# Recognition of a Knr4/Smi1-like domain by a helical minibinder

A tryptophan on one of its helices marks the binding site of the target, a Knr4/Smi1-like domain-containing protein from Bacilli. Tyrosine and isoleucine join it in a hydrophobic patch, with acidic side chains scattered around. The binder is a 72-residue miniprotein that addresses this surface with two helices.

Target sequence: MWKENLNRVKKIEESYGDKINRGATNDEIAKFTKKIKKDLNIEFPKGYIEILKEINGLDFNGFVLYGVDEELMENRENIEQRVYGAIEYNEIWYDVEENKAYIFLGESNVSWYVYEKKTKLYWELDNPSGSEMYSFKKFSELFDKMLNDSLL

Starting binder sequence: MEVFLSPEELFELYINWKKNDRELYREDRRDGRRRDDDGSSGGSRRERRELRREIRRMMLRLIVMMWKNFRQ

All structures and outcomes here are computed rather than measured, with the effect of each substitution inferred from how favorably a structure prediction rates the interface. Each mutant is made from the best design so far, called the reference, and is compared with it.

## The middle of the second helix

R56Q weakens predicted binding, and the starting design remains the reference. The binder's R56 lies against target V64 and Y84 and forms a salt bridge with E107. Glutamine is shorter and uncharged, so losing that ion pair is a plausible cause, but the mutant's placement is too uncertain for its contacts to be read.

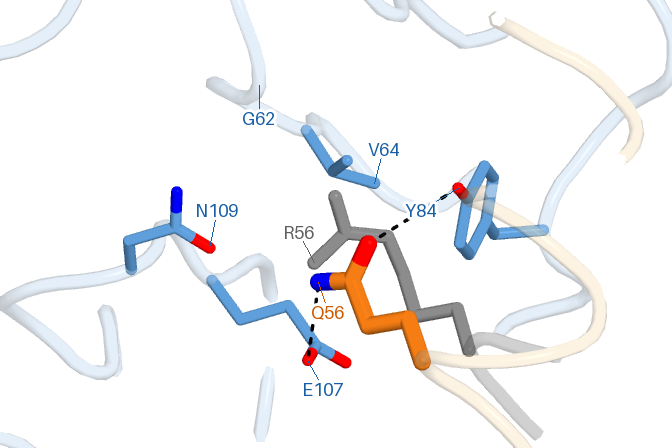
R56Q near target V64, Y84 and E107, with the old side chain in gray, the new one in orange and target residues in blue. Throughout, dashed lines are the polar contacts of just the one model drawn; the description keeps to bonds found in a majority of the models.

With L60A, predicted binding is stronger, and this mutant becomes the reference. One turn along the helix, alanine touches the same target residues as leucine did: Y89, I92 and W93. Binder I63 now reaches W93, V64 meets target D95, and R57 gains a backbone hydrogen bond with Y89, although the first helix loses hydrogen bonds to target N109 and N127. A smaller side chain probably lets the second helix settle more comfortably on the hydrophobic patch.

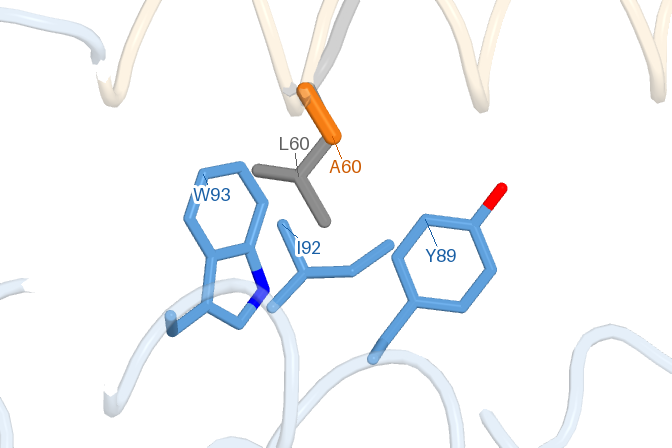
L60A beside target Y89, I92 and W93.

## The start of the second helix

R49K leaves predicted binding about the same and is not kept. Lysine preserves the salt bridge to target D18 while giving up arginine's contact with target R82. Either positive side chain appears to serve here.

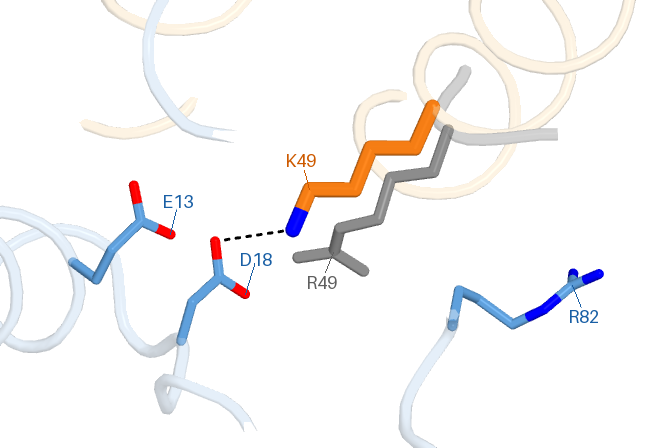
R49K with target E13, D18 and R82.

G42Q also makes no appreciable difference to predicted binding, so the reference stands. Glutamine generally suits a helix better than glycine does, but in this setting neither makes a lasting contact with the target.

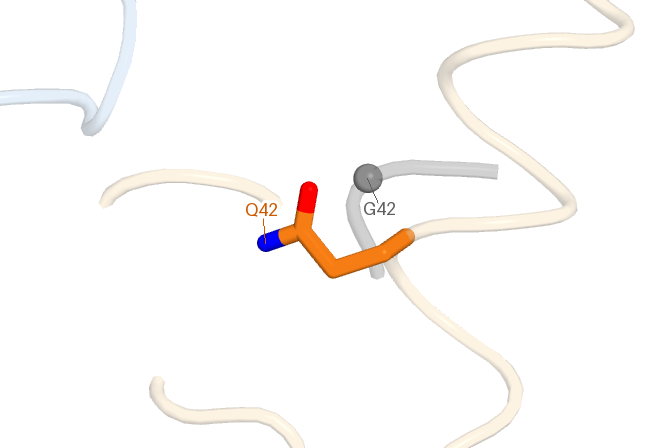
G42Q, with no target residue near enough to be drawn.

## The first helix beside N109

Predicted binding strengthens with W17Y, which is carried forward. The binder's tryptophan rests on target N109, whereas the tyrosine has no persistent partner on the target. The contacts do not explain the gain, though a smaller ring may be easier to accommodate.

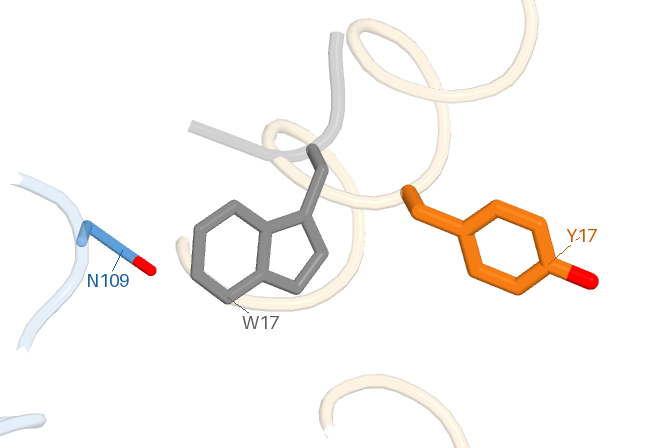
W17Y next to target N109.

## Around the hydrophobic patch

For R57L, predicted binding is essentially unchanged, and arginine stays. Leucine loses the salt bridge to target E88 but retains the backbone hydrogen bond with Y89. Binder R53 takes up the pairing with E88, and E50 comes against target R82, so neighbors may be compensating for the loss.

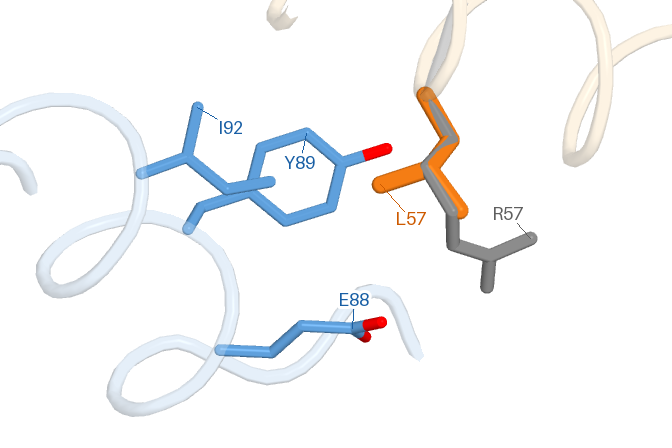
R57L with target E88, Y89 and I92.

A60L gives weaker predicted binding, and the reference keeps its alanine. The restored leucine again meets target Y89, I92 and W93, but polar contacts shift elsewhere: binder D21 loses its hydrogen bond to N109, R53 loses its salt bridge to E70, and R45, R46 and R49 rearrange their pairings with target E13 and D18. The preference for alanine over leucine thus holds with either aromatic residue at binder position 17, suggesting that room over the patch is limited.

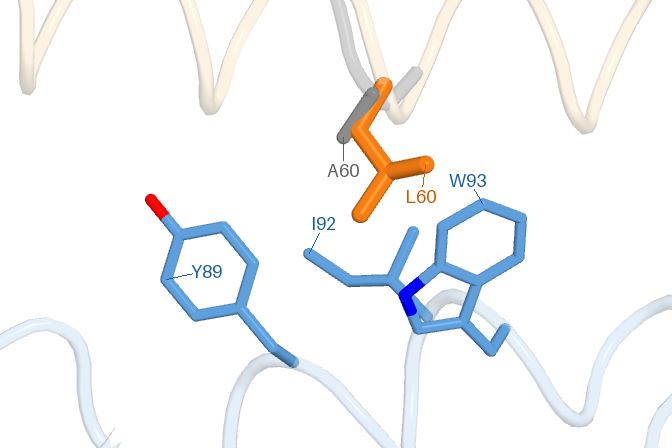
A60L against target Y89, I92 and W93.

I63W has little effect on predicted binding and is set aside. The binder's isoleucine already touches target W93, W112 and P128. Tryptophan adds V96 and a hydrogen bond to the P128 backbone, but binder W67 loses its own bond to that backbone. Despite some new hydrogen bonds elsewhere, the larger ring may mostly be trading one interaction for another.

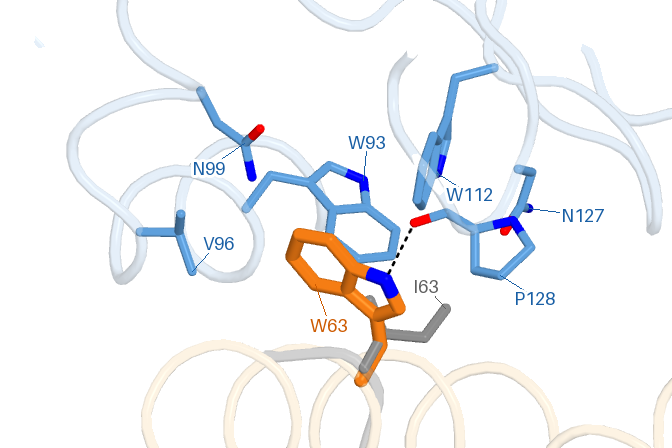
I63W among target W93, V96, W112 and P128.

## The surface around Y84 and E107

Predicted binding is weaker for R52A, which is not adopted. The binder's arginine only grazes target D59 and Y84, and alanine retains just the faint contact with Y84. So little direct contact hardly explains the loss. Longer-range attraction to an acidic surface may contribute, as may support for neighboring R53, which no longer lies against target R82.

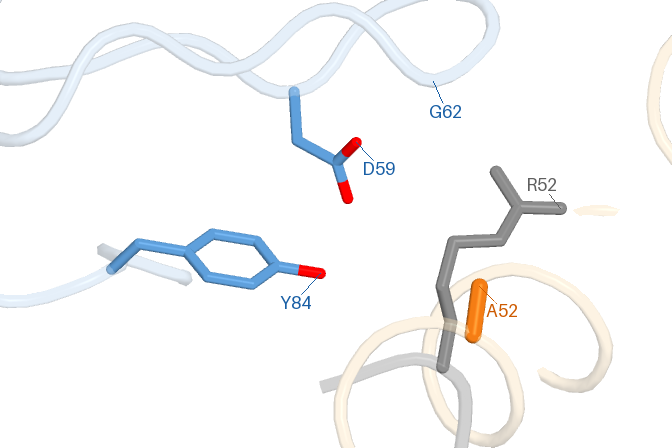
R52A near target D59, G62 and Y84.

R45H+R53D+R57Y makes predicted binding much weaker, leaving the reference in place. The three binder arginines form salt bridges with target D18, E70 and E88, respectively. The mutant removes these positive charges and introduces a negative one facing an acidic region. Electrostatic mismatch is a reasonable inference, but the model finds no reliable arrangement for the complex, and no single substitution can be blamed.

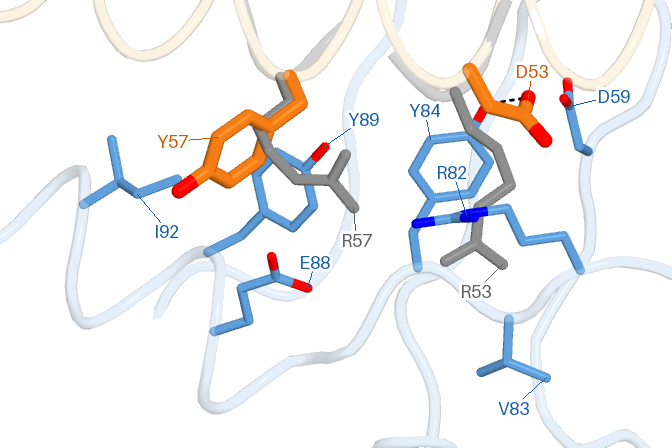
R53D+R57Y, from the triple mutant, with target R82, Y84, E88 and Y89.

R56Q, now made in the reference carrying Y17 and A60, again weakens predicted binding and is discarded. This time the contacts can be read. Glutamine still touches target Y84 and forms a hydrogen bond with E107, but it loses the salt bridge, along with arginine's packing and backbone hydrogen bond at G62. A neutral hydrogen bond seems a poor replacement for a long, charged side chain.

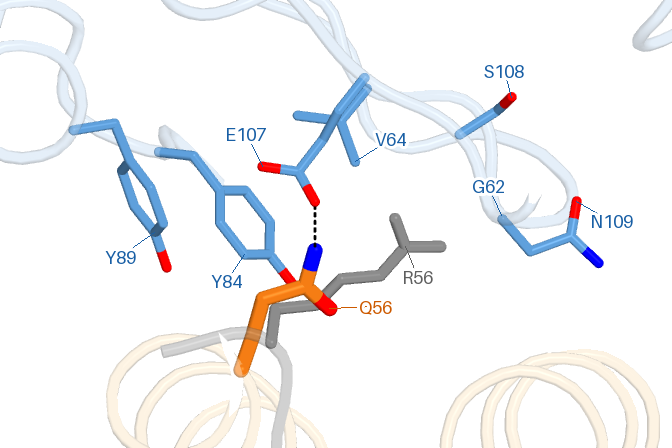
R56Q with target G62, Y84 and E107.

Predicted binding is far weaker with D21F+R52Y+R56V, so none of these substitutions is retained. In the first helix, F21 exchanges a hydrogen bond to target N109 for contact with G62. In the second, Y52 merely brushes target Y84, while V56 lies against Y84 and Y89 and offers nothing to E107. The result agrees with the earlier losses on removing R52 or R56, although the individual contributions cannot be separated.

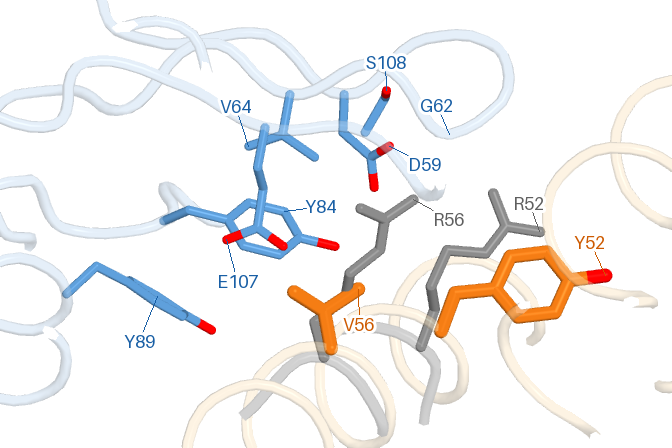
R52Y+R56V, from the triple mutant, near target D59, Y84, Y89 and E107.

## The two ends of the interface

R29Y+G42Q+W67Q strengthens predicted binding and becomes the reference. Binder R29 has only glancing contact with target Y16 and N61 in the preceding reference, whereas tyrosine packs against Y16, F60 and N61 and forms a hydrogen bond with E13. Its ring and hydroxyl suit a surface that is both aromatic and acidic.

Binder Q42 now reaches the backbone of target G17, and R45 gains a salt bridge with E13. At the far end, Q67 preserves the hydrogen bond to the target's P128 backbone and touches V96 in place of S129. G42Q was neutral alone, but it makes new contacts here, so the gain belongs to the combination.

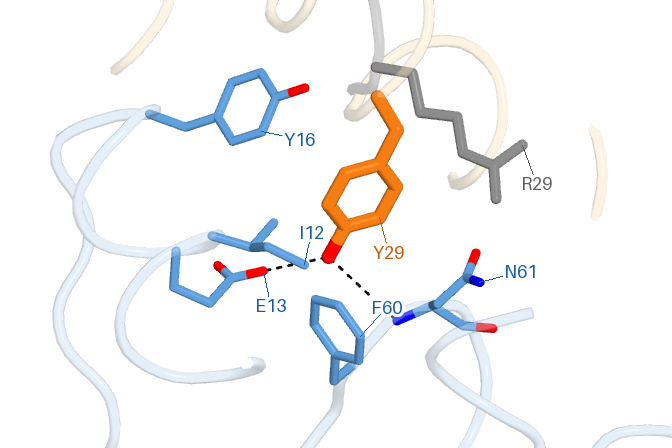
R29Y, from the triple mutant, with target E13, Y16, F60 and N61.

## The central face of the second helix

L24A+R56L+R61K brings much weaker predicted binding and is dropped. Binder position 24 makes no steady contact with the target as either residue, and K61 rests on target I92, which arginine only skims. L56 touches target Y84 and E107 but cannot pair with the carboxylate. The first helix also loses hydrogen bonds to target N109 and D59. Leaving E107 without its charged partner is a likely contributor, though the other substitutions may share the cost.

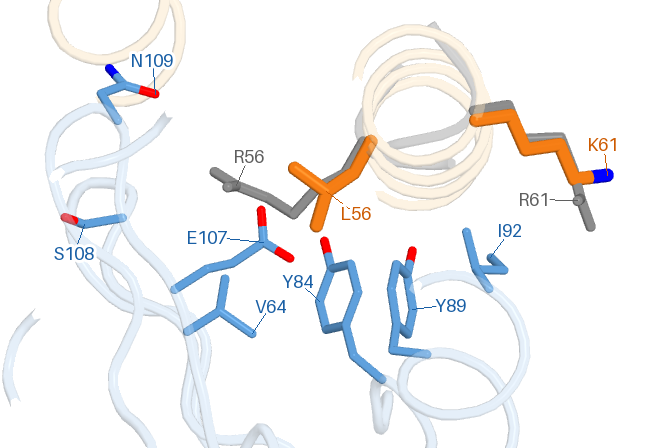
R56L+R61K, from the triple mutant, near target Y84, I92 and E107.

With R53Y+A60S, predicted binding is stronger, and the pair is carried forward. The binder's tyrosine gives up arginine's hydrogen bond to the target's V83 backbone and lies against both R82 and Y84. Serine, still small, keeps alanine's contacts with target Y89, I92 and W93. Binder E50 also comes against R82, and R56 against Y89. An aromatic ring can pack with both a guanidinium group and another ring, without placing a positive charge beside R82.

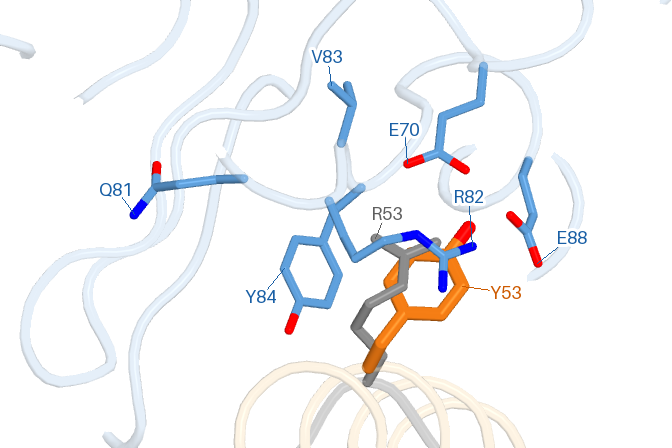
R53Y, from the double mutant, with target R82, V83 and Y84.

Y53R makes predicted binding much weaker, and the tyrosine is retained. Arginine forms a salt bridge with target E70 and recovers the hydrogen bond to the V83 backbone, but it loses the packing on R82, while binder R56 loses contact with Y89. Because S60 is present in both designs, this reversal isolates the tyrosine as important in this setting. It gives no evidence that serine is an improvement on alanine.

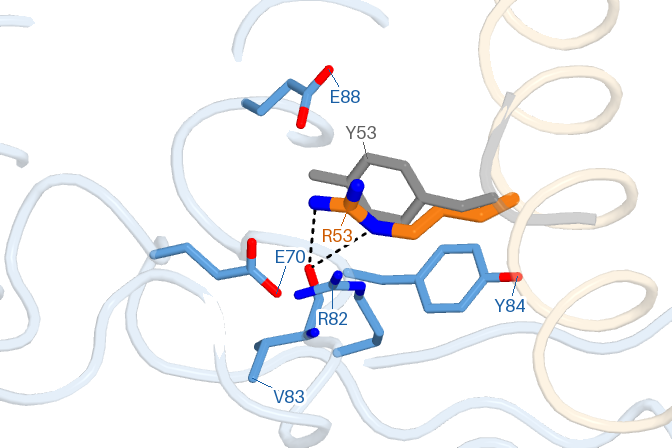
Y53R with target E70, R82, V83 and Y84.

## What the target asks of a binder

The best design carries W17Y+R29Y+G42Q+R53Y+L60S+W67Q. Its predicted binding is far stronger than that of the starting design, and its interface is modelled with confidence.

Final binder sequence: MEVFLSPEELFELYINYKKNDRELYREDYRDGRRRDDDGSSQGSRRERRELRYEIRRMMSRLIVMMQKNFRQ

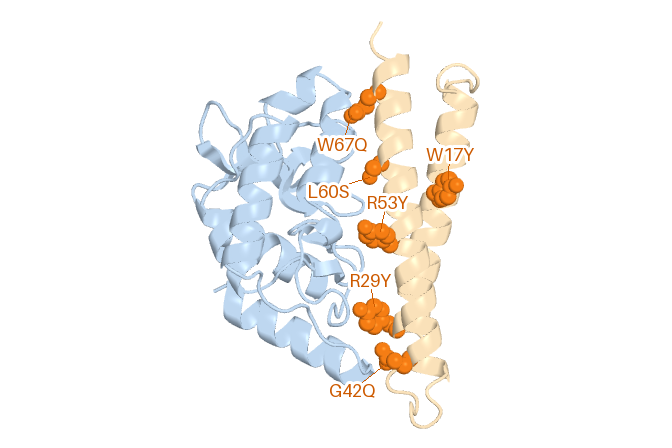
The whole final complex, with the target in pale blue, the binder in pale orange and the side chains that differ from the start as orange spheres.

The predictions favor a second helix with three central features: tyrosine at 53 against target R82 and Y84, arginine at 56 paired with target E107, and a small residue at 60 over target Y89, I92 and W93. Binder I63 and V64 cover the rest of the hydrophobic patch.

Around this center, the favored design matches target acids with positive side chains: R45 with E13 and D18, R49 with D18, R57 with E88, K68 with D95 and R71 with E98. Some of these pairings are flexible, since lysine at 49 and leucine at 57 are each tolerated. In the first helix, Y25 and Y29 offer rings and hydroxyls to the target surface around E13, Y16, D59 and F60. Support for Y29, Q42 and Q67 is joint, while tyrosine at 17 is preferred to tryptophan for reasons the contacts leave open.

The predictions argue against leucine at 60, replacing R56 with a neutral residue, trimming R52 to alanine and stripping several arginines from the binding face at once. Nor do they reward added contacts for their own sake: tryptophan at 63 brings no gain, and at 53 a well-placed ring is favored over a salt bridge.